# Mutations in a nanobody directed at a Bacteroidales pyrophosphokinase

The target was 2-amino-4-hydroxy-6-hydroxymethyldihydropteridine pyrophosphokinase from Bacteroidales.

Target sequence: MAKVYLSLGSNLGDRENYLACARDFIKSRIGSIVKESSVYESEPWGFEAESNFLNQVLKVETSLSPAAIMLEISYIESKLGRERTGKGYSSRTIDIDVLFYDHLILYTPELIVPHKQLHKRNFIIEPLKEIAPDFIHPLFSITVTEIAVTCHDESKVWRYEPVNA

Starting nanobody, numbered sequentially along the chain: QVQLVESGGGLVQAGGSLRLSCAASGSIAGANNVGWYRQAPGKQREVVATSPIGGITLYADSVKGRFTISRDNDKNTVDLQMNNLKPEDTADYYCRAGFGRGGPNVDYYWGQGTQVTVSS

All structures, and all judgments of whether a mutation strengthened, weakened or preserved binding, were computed rather than measured.

## 1. Pro52Leu and Gly103Leu

With Pro52Leu in CDR2 and Gly103Leu in CDR3, predicted affinity rose sharply. Pro52 had rested against target Phe140; leucine kept that contact and also reached target Ile142, plausibly covering more of a hydrophobic patch. The binder's Asn32 and Asn33 gained hydrogen bonds to the target backbone at Leu139 and Ser141, respectively, although its Val47 left target Val149. Leu103 found no lasting partner, making Leu52 the likelier, though unproven, contributor. This mutant became the parent sequence.

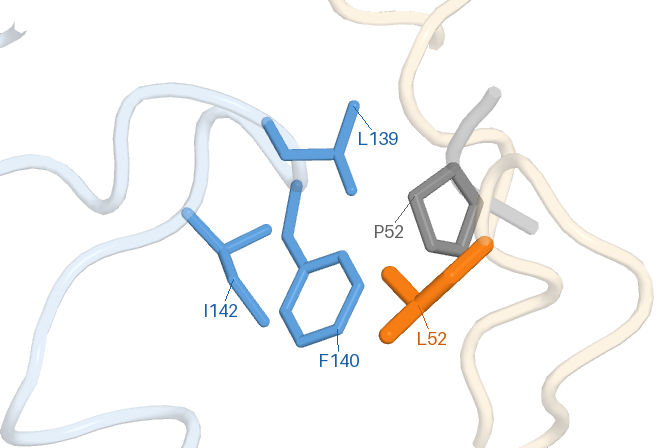
Pro52Leu beside target Leu139, Phe140 and Ile142, with the old side chain gray, the new one orange and target residues blue. These views use one predicted model apiece and draw its polar contacts as dashes; a bond that most other predictions lack is treated as absent in the text.

## 2. Arg96Ala and Pro104Arg

The CDR3 pair Arg96Ala and Pro104Arg was predicted to be severely damaging. In the parent sequence, Arg96 formed a salt bridge with target Glu146 and Pro104 lay against target His103. The mutant could not be placed reliably on the target. Alanine cannot pair with a carboxylate, and a flexible arginine may have been a poor substitute for the compact proline ring. Neither mutation was kept.

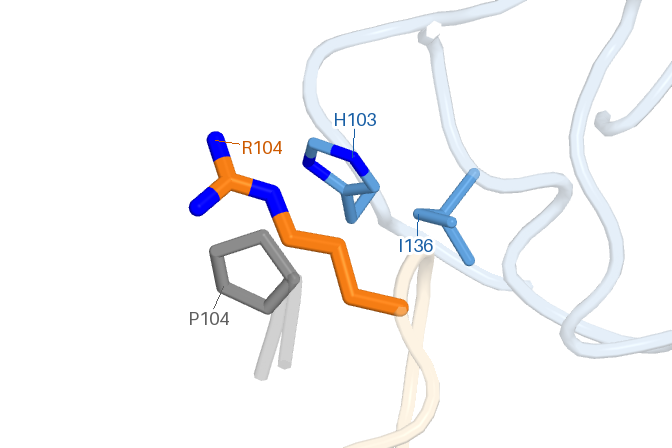
Pro104Arg, overlaid on the parent pose, near target His103 and Ile136.

## 3. Leu58Tyr and Tyr59Met

Predicted affinity fell steeply with Leu58Tyr and Tyr59Met in CDR2. Leu58 had contacted target Thr150, while the backbone of Tyr59 hydrogen-bonded to target His152. The mutant sat differently: Tyr58 met target Leu139, Met59 made no persistent contact, and the binder's Pro104 parted from target His103. Since methionine offers the same backbone groups as tyrosine, the lost bond probably reflected this displacement. The parent sequence stood.

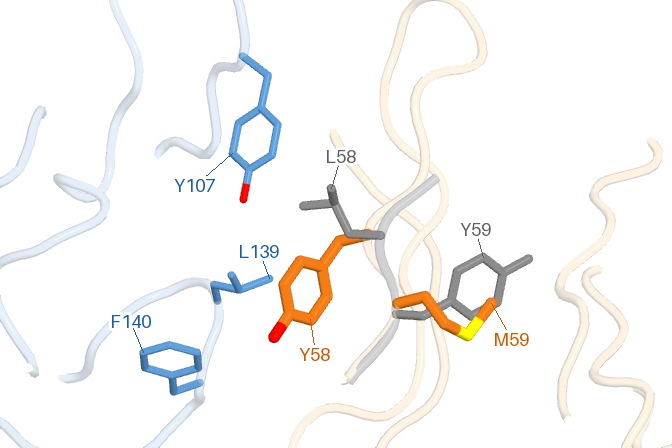
Leu58Tyr and Tyr59Met near target Tyr107, Leu139 and Phe140, with the old binder overlaid on the new pose.

## 4. Asn32Asp and Leu52Phe

Combining Asn32Asp in CDR1 with Leu52Phe in CDR2 had a strongly negative predicted effect. Asn32 had hydrogen-bonded to the backbone of target Leu139, and Leu52 had covered target Phe140 and Ile142. No dependable model of the new complex emerged. Aspartate lacks the amide's hydrogen-bond donor and adds a charge, while phenylalanine may have been too bulky for the patch. Both were dropped.

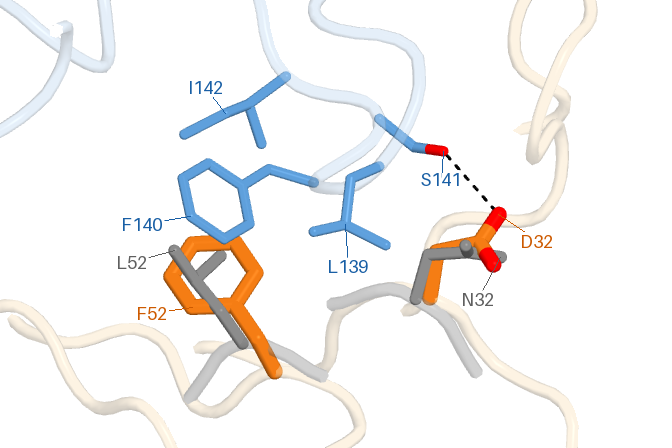
Asn32Asp and Leu52Phe with target Leu139, Phe140, Ser141 and Ile142.

## 5. Asn33Tyr and Ile56Gly

Asn33Tyr in CDR1 and Ile56Gly in CDR2 were together predicted to be very harmful, and were discarded. Asn33 had hydrogen-bonded to the target backbone at Phe140 and Ser141, and Ile56 had leaned on that same phenylalanine. The mutant's position was uncertain, but tyrosine may have crowded a close approach to the target loop, and glycine left no side chain to shield Phe140.

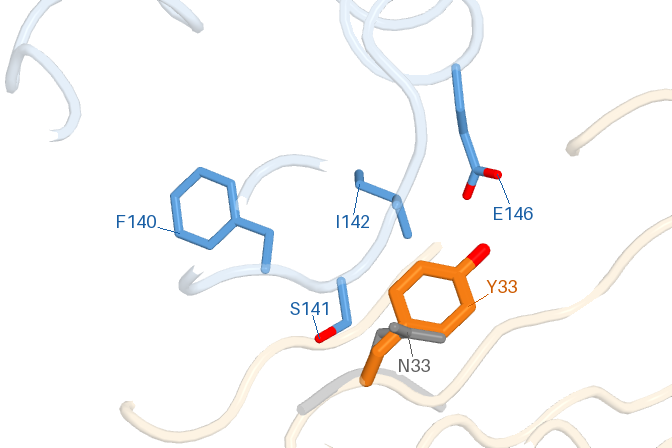
Asn33Tyr, superimposed on the parent pose, with target Phe140, Ser141, Ile142 and Glu146.

## 6. Asn32Thr and Pro104Asn

For Asn32Thr in CDR1 with Pro104Asn in CDR3, the predicted effect was negative. Thr32 hydrogen-bonded to target Ser141 but lacked asparagine's bond to the Leu139 backbone. Asn104 kept proline's contact with target His103, added a hydrogen bond to it, and engaged target Ile136 through packing and a bond to its backbone. These gains may not have repaid the lost bond or the lost rigidity of proline. The parent sequence was retained.

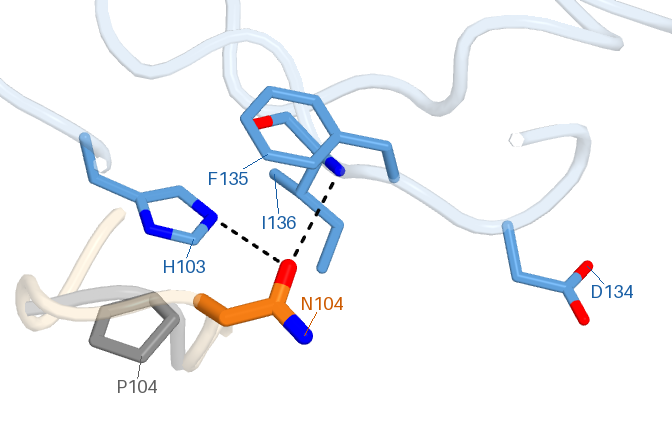
Pro104Asn among target His103, Asp134, Phe135 and Ile136.

## 7. Ile56Leu, Gly100Pro and Leu103Gly

Ile56Leu in CDR2, with Gly100Pro and the reversion Leu103Gly in CDR3, was predicted to be advantageous. Leu56 met target Phe140 as isoleucine had, Pro100 grazed target Ser141 as glycine had, and the restored Gly103 brushed target His103. The binder's Asn32 gained a hydrogen bond to target Ser141. Such small differences did not clearly explain the improvement, though proline may have stiffened CDR3 in a useful shape. All three mutations entered the parent sequence.

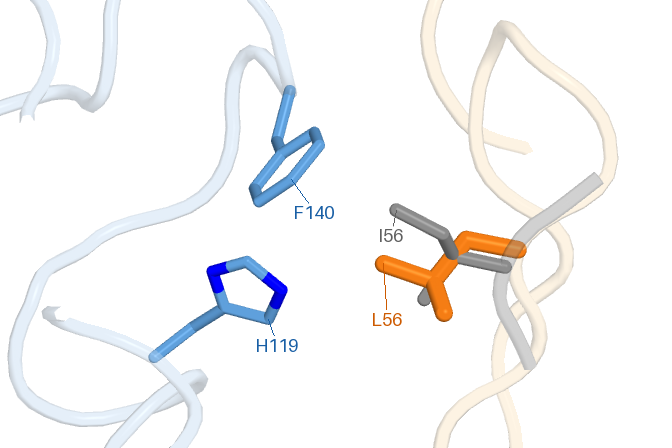
Ile56Leu next to target His119 and Phe140.

## 8. Pro100Phe and Gly103Ser

When CDR3 received Pro100Phe and Gly103Ser, predicted affinity fell markedly. Phe100 only skimmed target Pro138 and Ser141, whereas Ser103 turned glycine's faint contact with target His103 into a hydrogen bond. The binder's Val106 reached target Ile136, but its Asn32 lost the bond to target Ser141. The contacts alone did not account for so large a decline; replacing both proline and glycine may have changed the loop's preferred shape. The mutant was set aside.

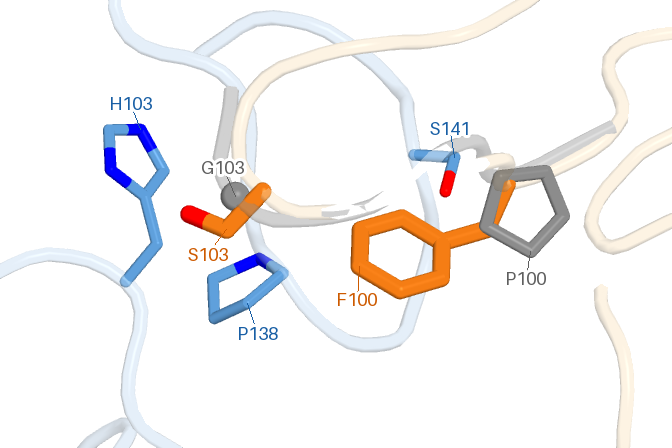
Gly103Ser and Pro100Phe facing target His103, Pro138 and Ser141.

## 9. Leu52Tyr and Pro104Arg

Leu52Tyr in CDR2 plus Pro104Arg in CDR3 was predicted to be highly damaging, and the parent sequence stayed unchanged. Leucine had fitted against target Phe140 and Ile142, and proline against target His103; their replacements yielded no trustworthy arrangement. The result echoed both the aromatic ring at binder position 52 in mutant 4 and the arginine in mutant 2, so either mutation could have been responsible.

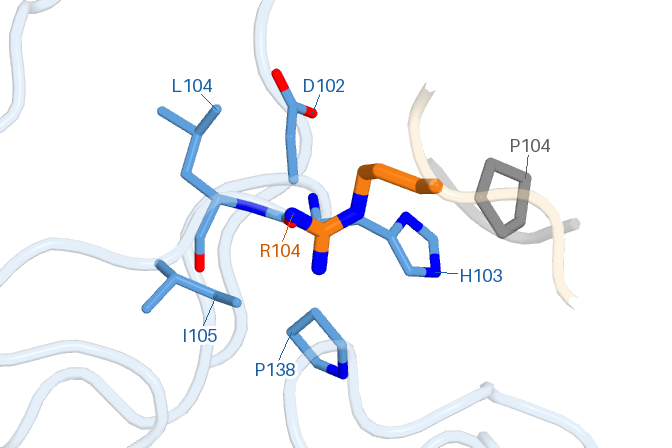
Pro104Arg, placed in the parent pose, near target Asp102, His103, Leu104, Ile105 and Pro138.

## 10. Asn32Asp, Ile53Lys and Tyr108Arg

A large negative predicted effect followed Asn32Asp, Ile53Lys and Tyr108Arg, one in each CDR. Asn32 and Ile53 had engaged target Leu139, by a bond to its backbone and by packing, respectively, while Tyr108 hydrogen-bonded to the backbone of target Ser141. The mutant's binding mode was unresolved. Each mutation brought a charge to an uncharged stretch of the target, where shedding water would probably be costly. None was adopted.

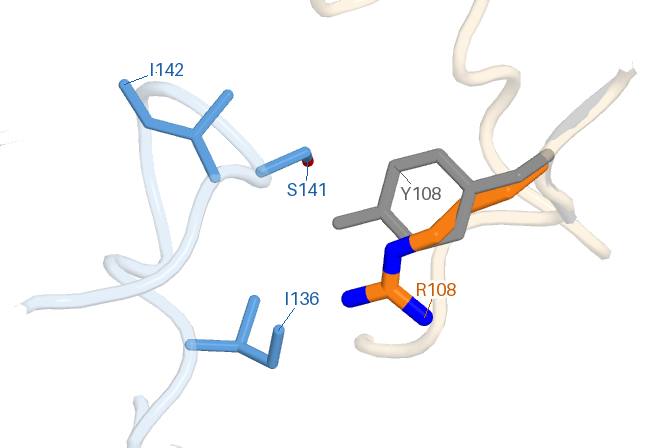
Tyr108Arg, overlaid on the parent pose, with target Ile136, Ser141 and Ile142.

## 11. Asn33Gln and Thr57Leu

Asn33Gln in CDR1 and Thr57Leu in CDR2 were jointly predicted to be helpful. Gln33 stayed against target Ile142 but gave up asparagine's bonds to the target backbone, and the binder's Asn32 lost its hold on target Ser141. Leu57, like threonine before it, had no stable target contact. Framework Val47 gained contact with target Glu146. The contacts offered no clear explanation, but suggested that the lost hydrogen bonds were dispensable. This mutant became the parent sequence.

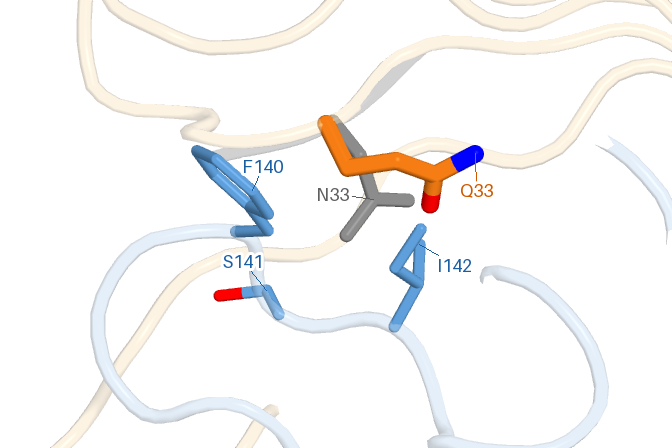
Asn33Gln alongside target Phe140, Ser141 and Ile142.

## 12. Gly103Leu and Tyr108Val

The CDR3 mutations Gly103Leu and Tyr108Val lowered predicted affinity greatly and were not kept. Leu103 settled against target His103 and Pro138, but Val108 lost tyrosine's bond to the backbone of target Ser141. The binder's Arg96 now bonded to that backbone and abandoned its salt bridge with target Glu146, while framework Val47 left target Val149. The added hydrophobic contact apparently could not offset these losses.

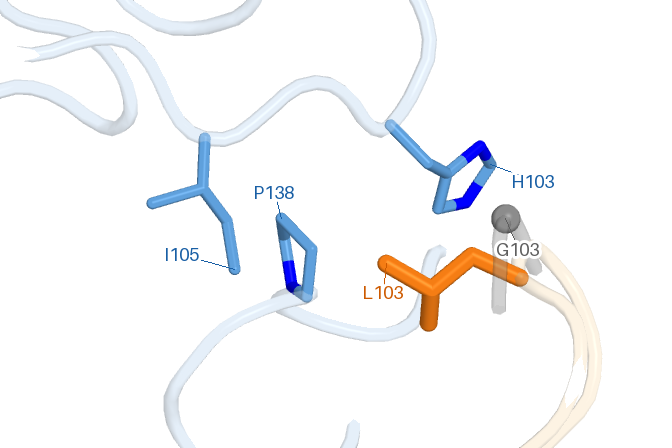
Gly103Leu with target His103, Ile105 and Pro138.

## 13. Ile53Pro and Val106Ile

Pairing Ile53Pro in CDR2 with Val106Ile in CDR3 was predicted to be seriously harmful. Ile53 had touched target Leu139, and Val106 had nestled against target Ile136 and Ser141. With no credible complex for the mutant, the cause remained conjectural: proline may have distorted CDR2, or the extra carbon of isoleucine may have overfilled a snug site. The parent sequence was kept.

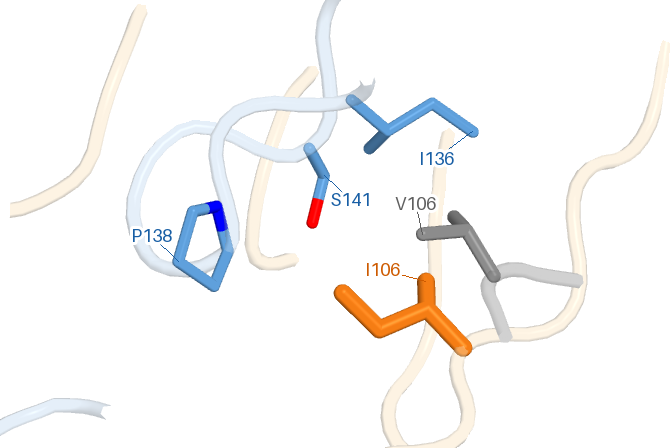
Val106Ile, superimposed on the parent pose, beside target Ile136, Pro138 and Ser141.

## 14. Leu58Phe, Pro100Ala and Gly103Arg

With Leu58Phe in CDR2 and Pro100Ala and Gly103Arg in CDR3, predicted affinity fell far below that of the parent sequence. Leu58 had adjoined target Thr150, while the other two residues made only glancing contacts. The mutant could not be positioned with confidence and was discarded. As in mutant 3, an aromatic ring at binder position 58 may have fitted poorly, although altered CDR3 geometry was also possible.

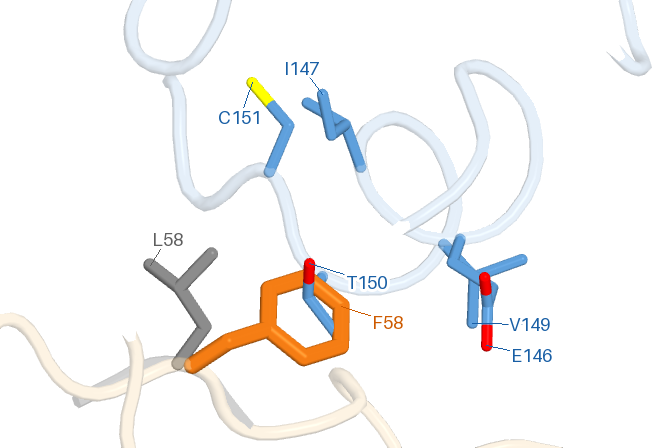
Leu58Phe, placed in the parent pose, near target Glu146, Ile147, Val149, Thr150 and Cys151.

## 15. Leu56Gln, Arg96His and Tyr108His

The predicted effect of Leu56Gln in CDR2 with Arg96His and Tyr108His in CDR3 was strongly negative. The original residues had engaged target Phe140, Glu146 and the Ser141 backbone, respectively; the new contacts could not be established. Polar glutamine probably suited the phenyl ring less well, and histidine, shorter than either residue it replaced and mostly neutral, may have sustained neither polar link. All three were rejected.

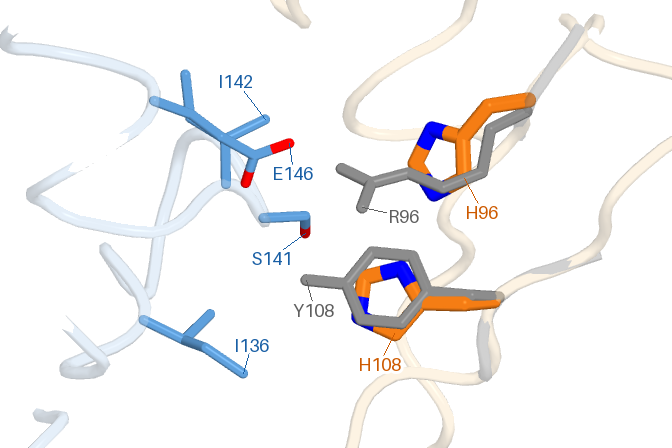
Tyr108His and Arg96His, overlaid on the parent pose, with target Ile136, Ser141, Ile142 and Glu146.

## 16. Arg96Gly and Pro104Gly

Introducing Arg96Gly and Pro104Gly into CDR3 was predicted to be very damaging. The side chains that had paired with target Glu146 and rested on target His103 were both gone, and no convincing bound orientation remained. The glycines probably also loosened the loop, raising the cost of ordering it against the target. The parent sequence stood.

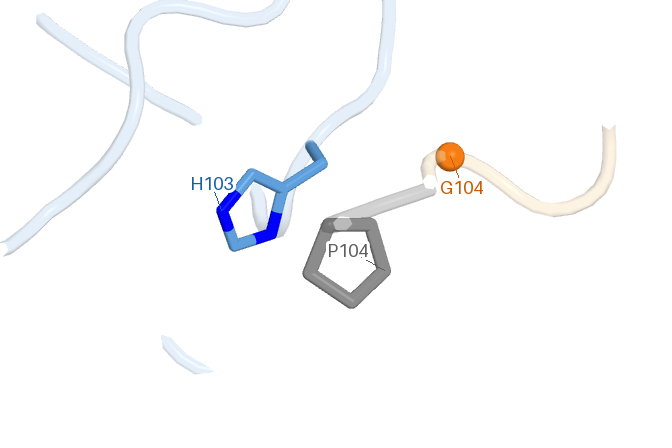
Pro104Gly, superimposed on the parent pose, opposite target His103.

## 17. Arg96Lys and Pro100Phe

Predicted affinity fell sharply with Arg96Lys and Pro100Phe in CDR3. Yet Lys96 preserved the salt bridge to target Glu146, and Phe100 reached target Ile105 and Pro138, where proline had merely grazed Ser141. Framework Val47 lost contact with target Val149, which hardly explained the size of the drop. Lysine may have imitated arginine's broad guanidinium group imperfectly, or the loop may have needed proline's constraint. Neither mutation was retained.

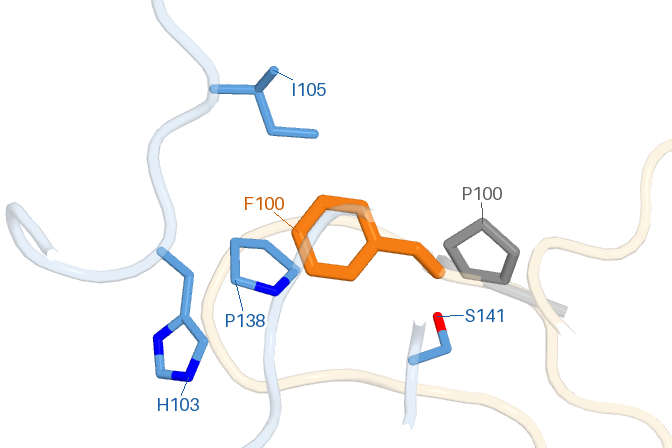
Pro100Phe amid target His103, Ile105, Pro138 and Ser141.

## The resulting design and the target's preferences

Mutant 11 was the best overall, with predicted affinity far above that of the starting nanobody and a confidently modelled interface. It differed from the start by Asn33Gln, Pro52Leu, Ile56Leu, Thr57Leu and Gly100Pro.

Final sequence: QVQLVESGGGLVQAGGSLRLSCAASGSIAGANQVGWYRQAPGKQREVVATSLIGGLLLYADSVKGRFTISRDNDKNTVDLQMNNLKPEDTADYYCRAGFPRGGPNVDYYWGQGTQVTVSS

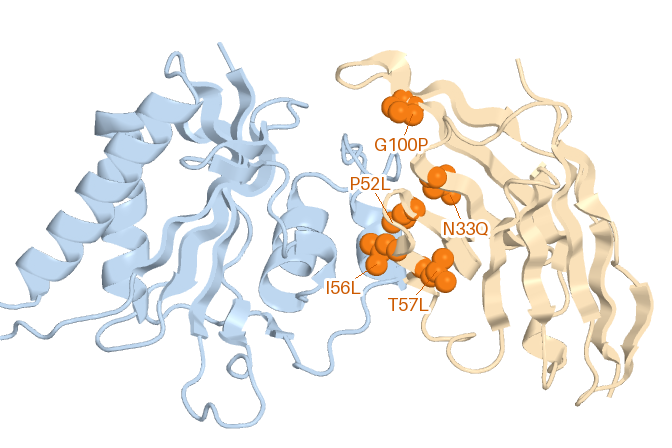
The final complex, with the target pale blue, the binder pale orange and side chains that differ from the start as orange spheres.

Because mutations always came in groups, preferences at single positions remained inferences. The predictions favored aliphatic side chains around the target's Leu139, Phe140 and Ile142, supplied by the binder's Leu52, Ile53 and Leu56. Neutral polar residues bordered them: binder Asn32 and Tyr108 bonded to the target loop's backbone, and either asparagine or glutamine served at position 33.

At the neighboring target helix, the models favored binder Arg96 and Tyr37 against Glu146, with binder Val47 covering Val149 and binder Leu58 meeting Thr150. Framework Asp61 and Lys64, never varied, hydrogen-bonded to target His152. CDR3 fared best with Pro100 and Gly103, with Pro104 against target His103 and Val106 against target Ile136.

The predictions disfavored mutants with aromatic rings at binder positions 33, 52, 58 or 100, new charges at 32, 53 or 108, or replacements of Arg96, Pro104 or Tyr108. Preserving the aliphatic fit, the arginine salt bridge and the CDR3 prolines appeared to matter more than adding contacts from the tip of that loop.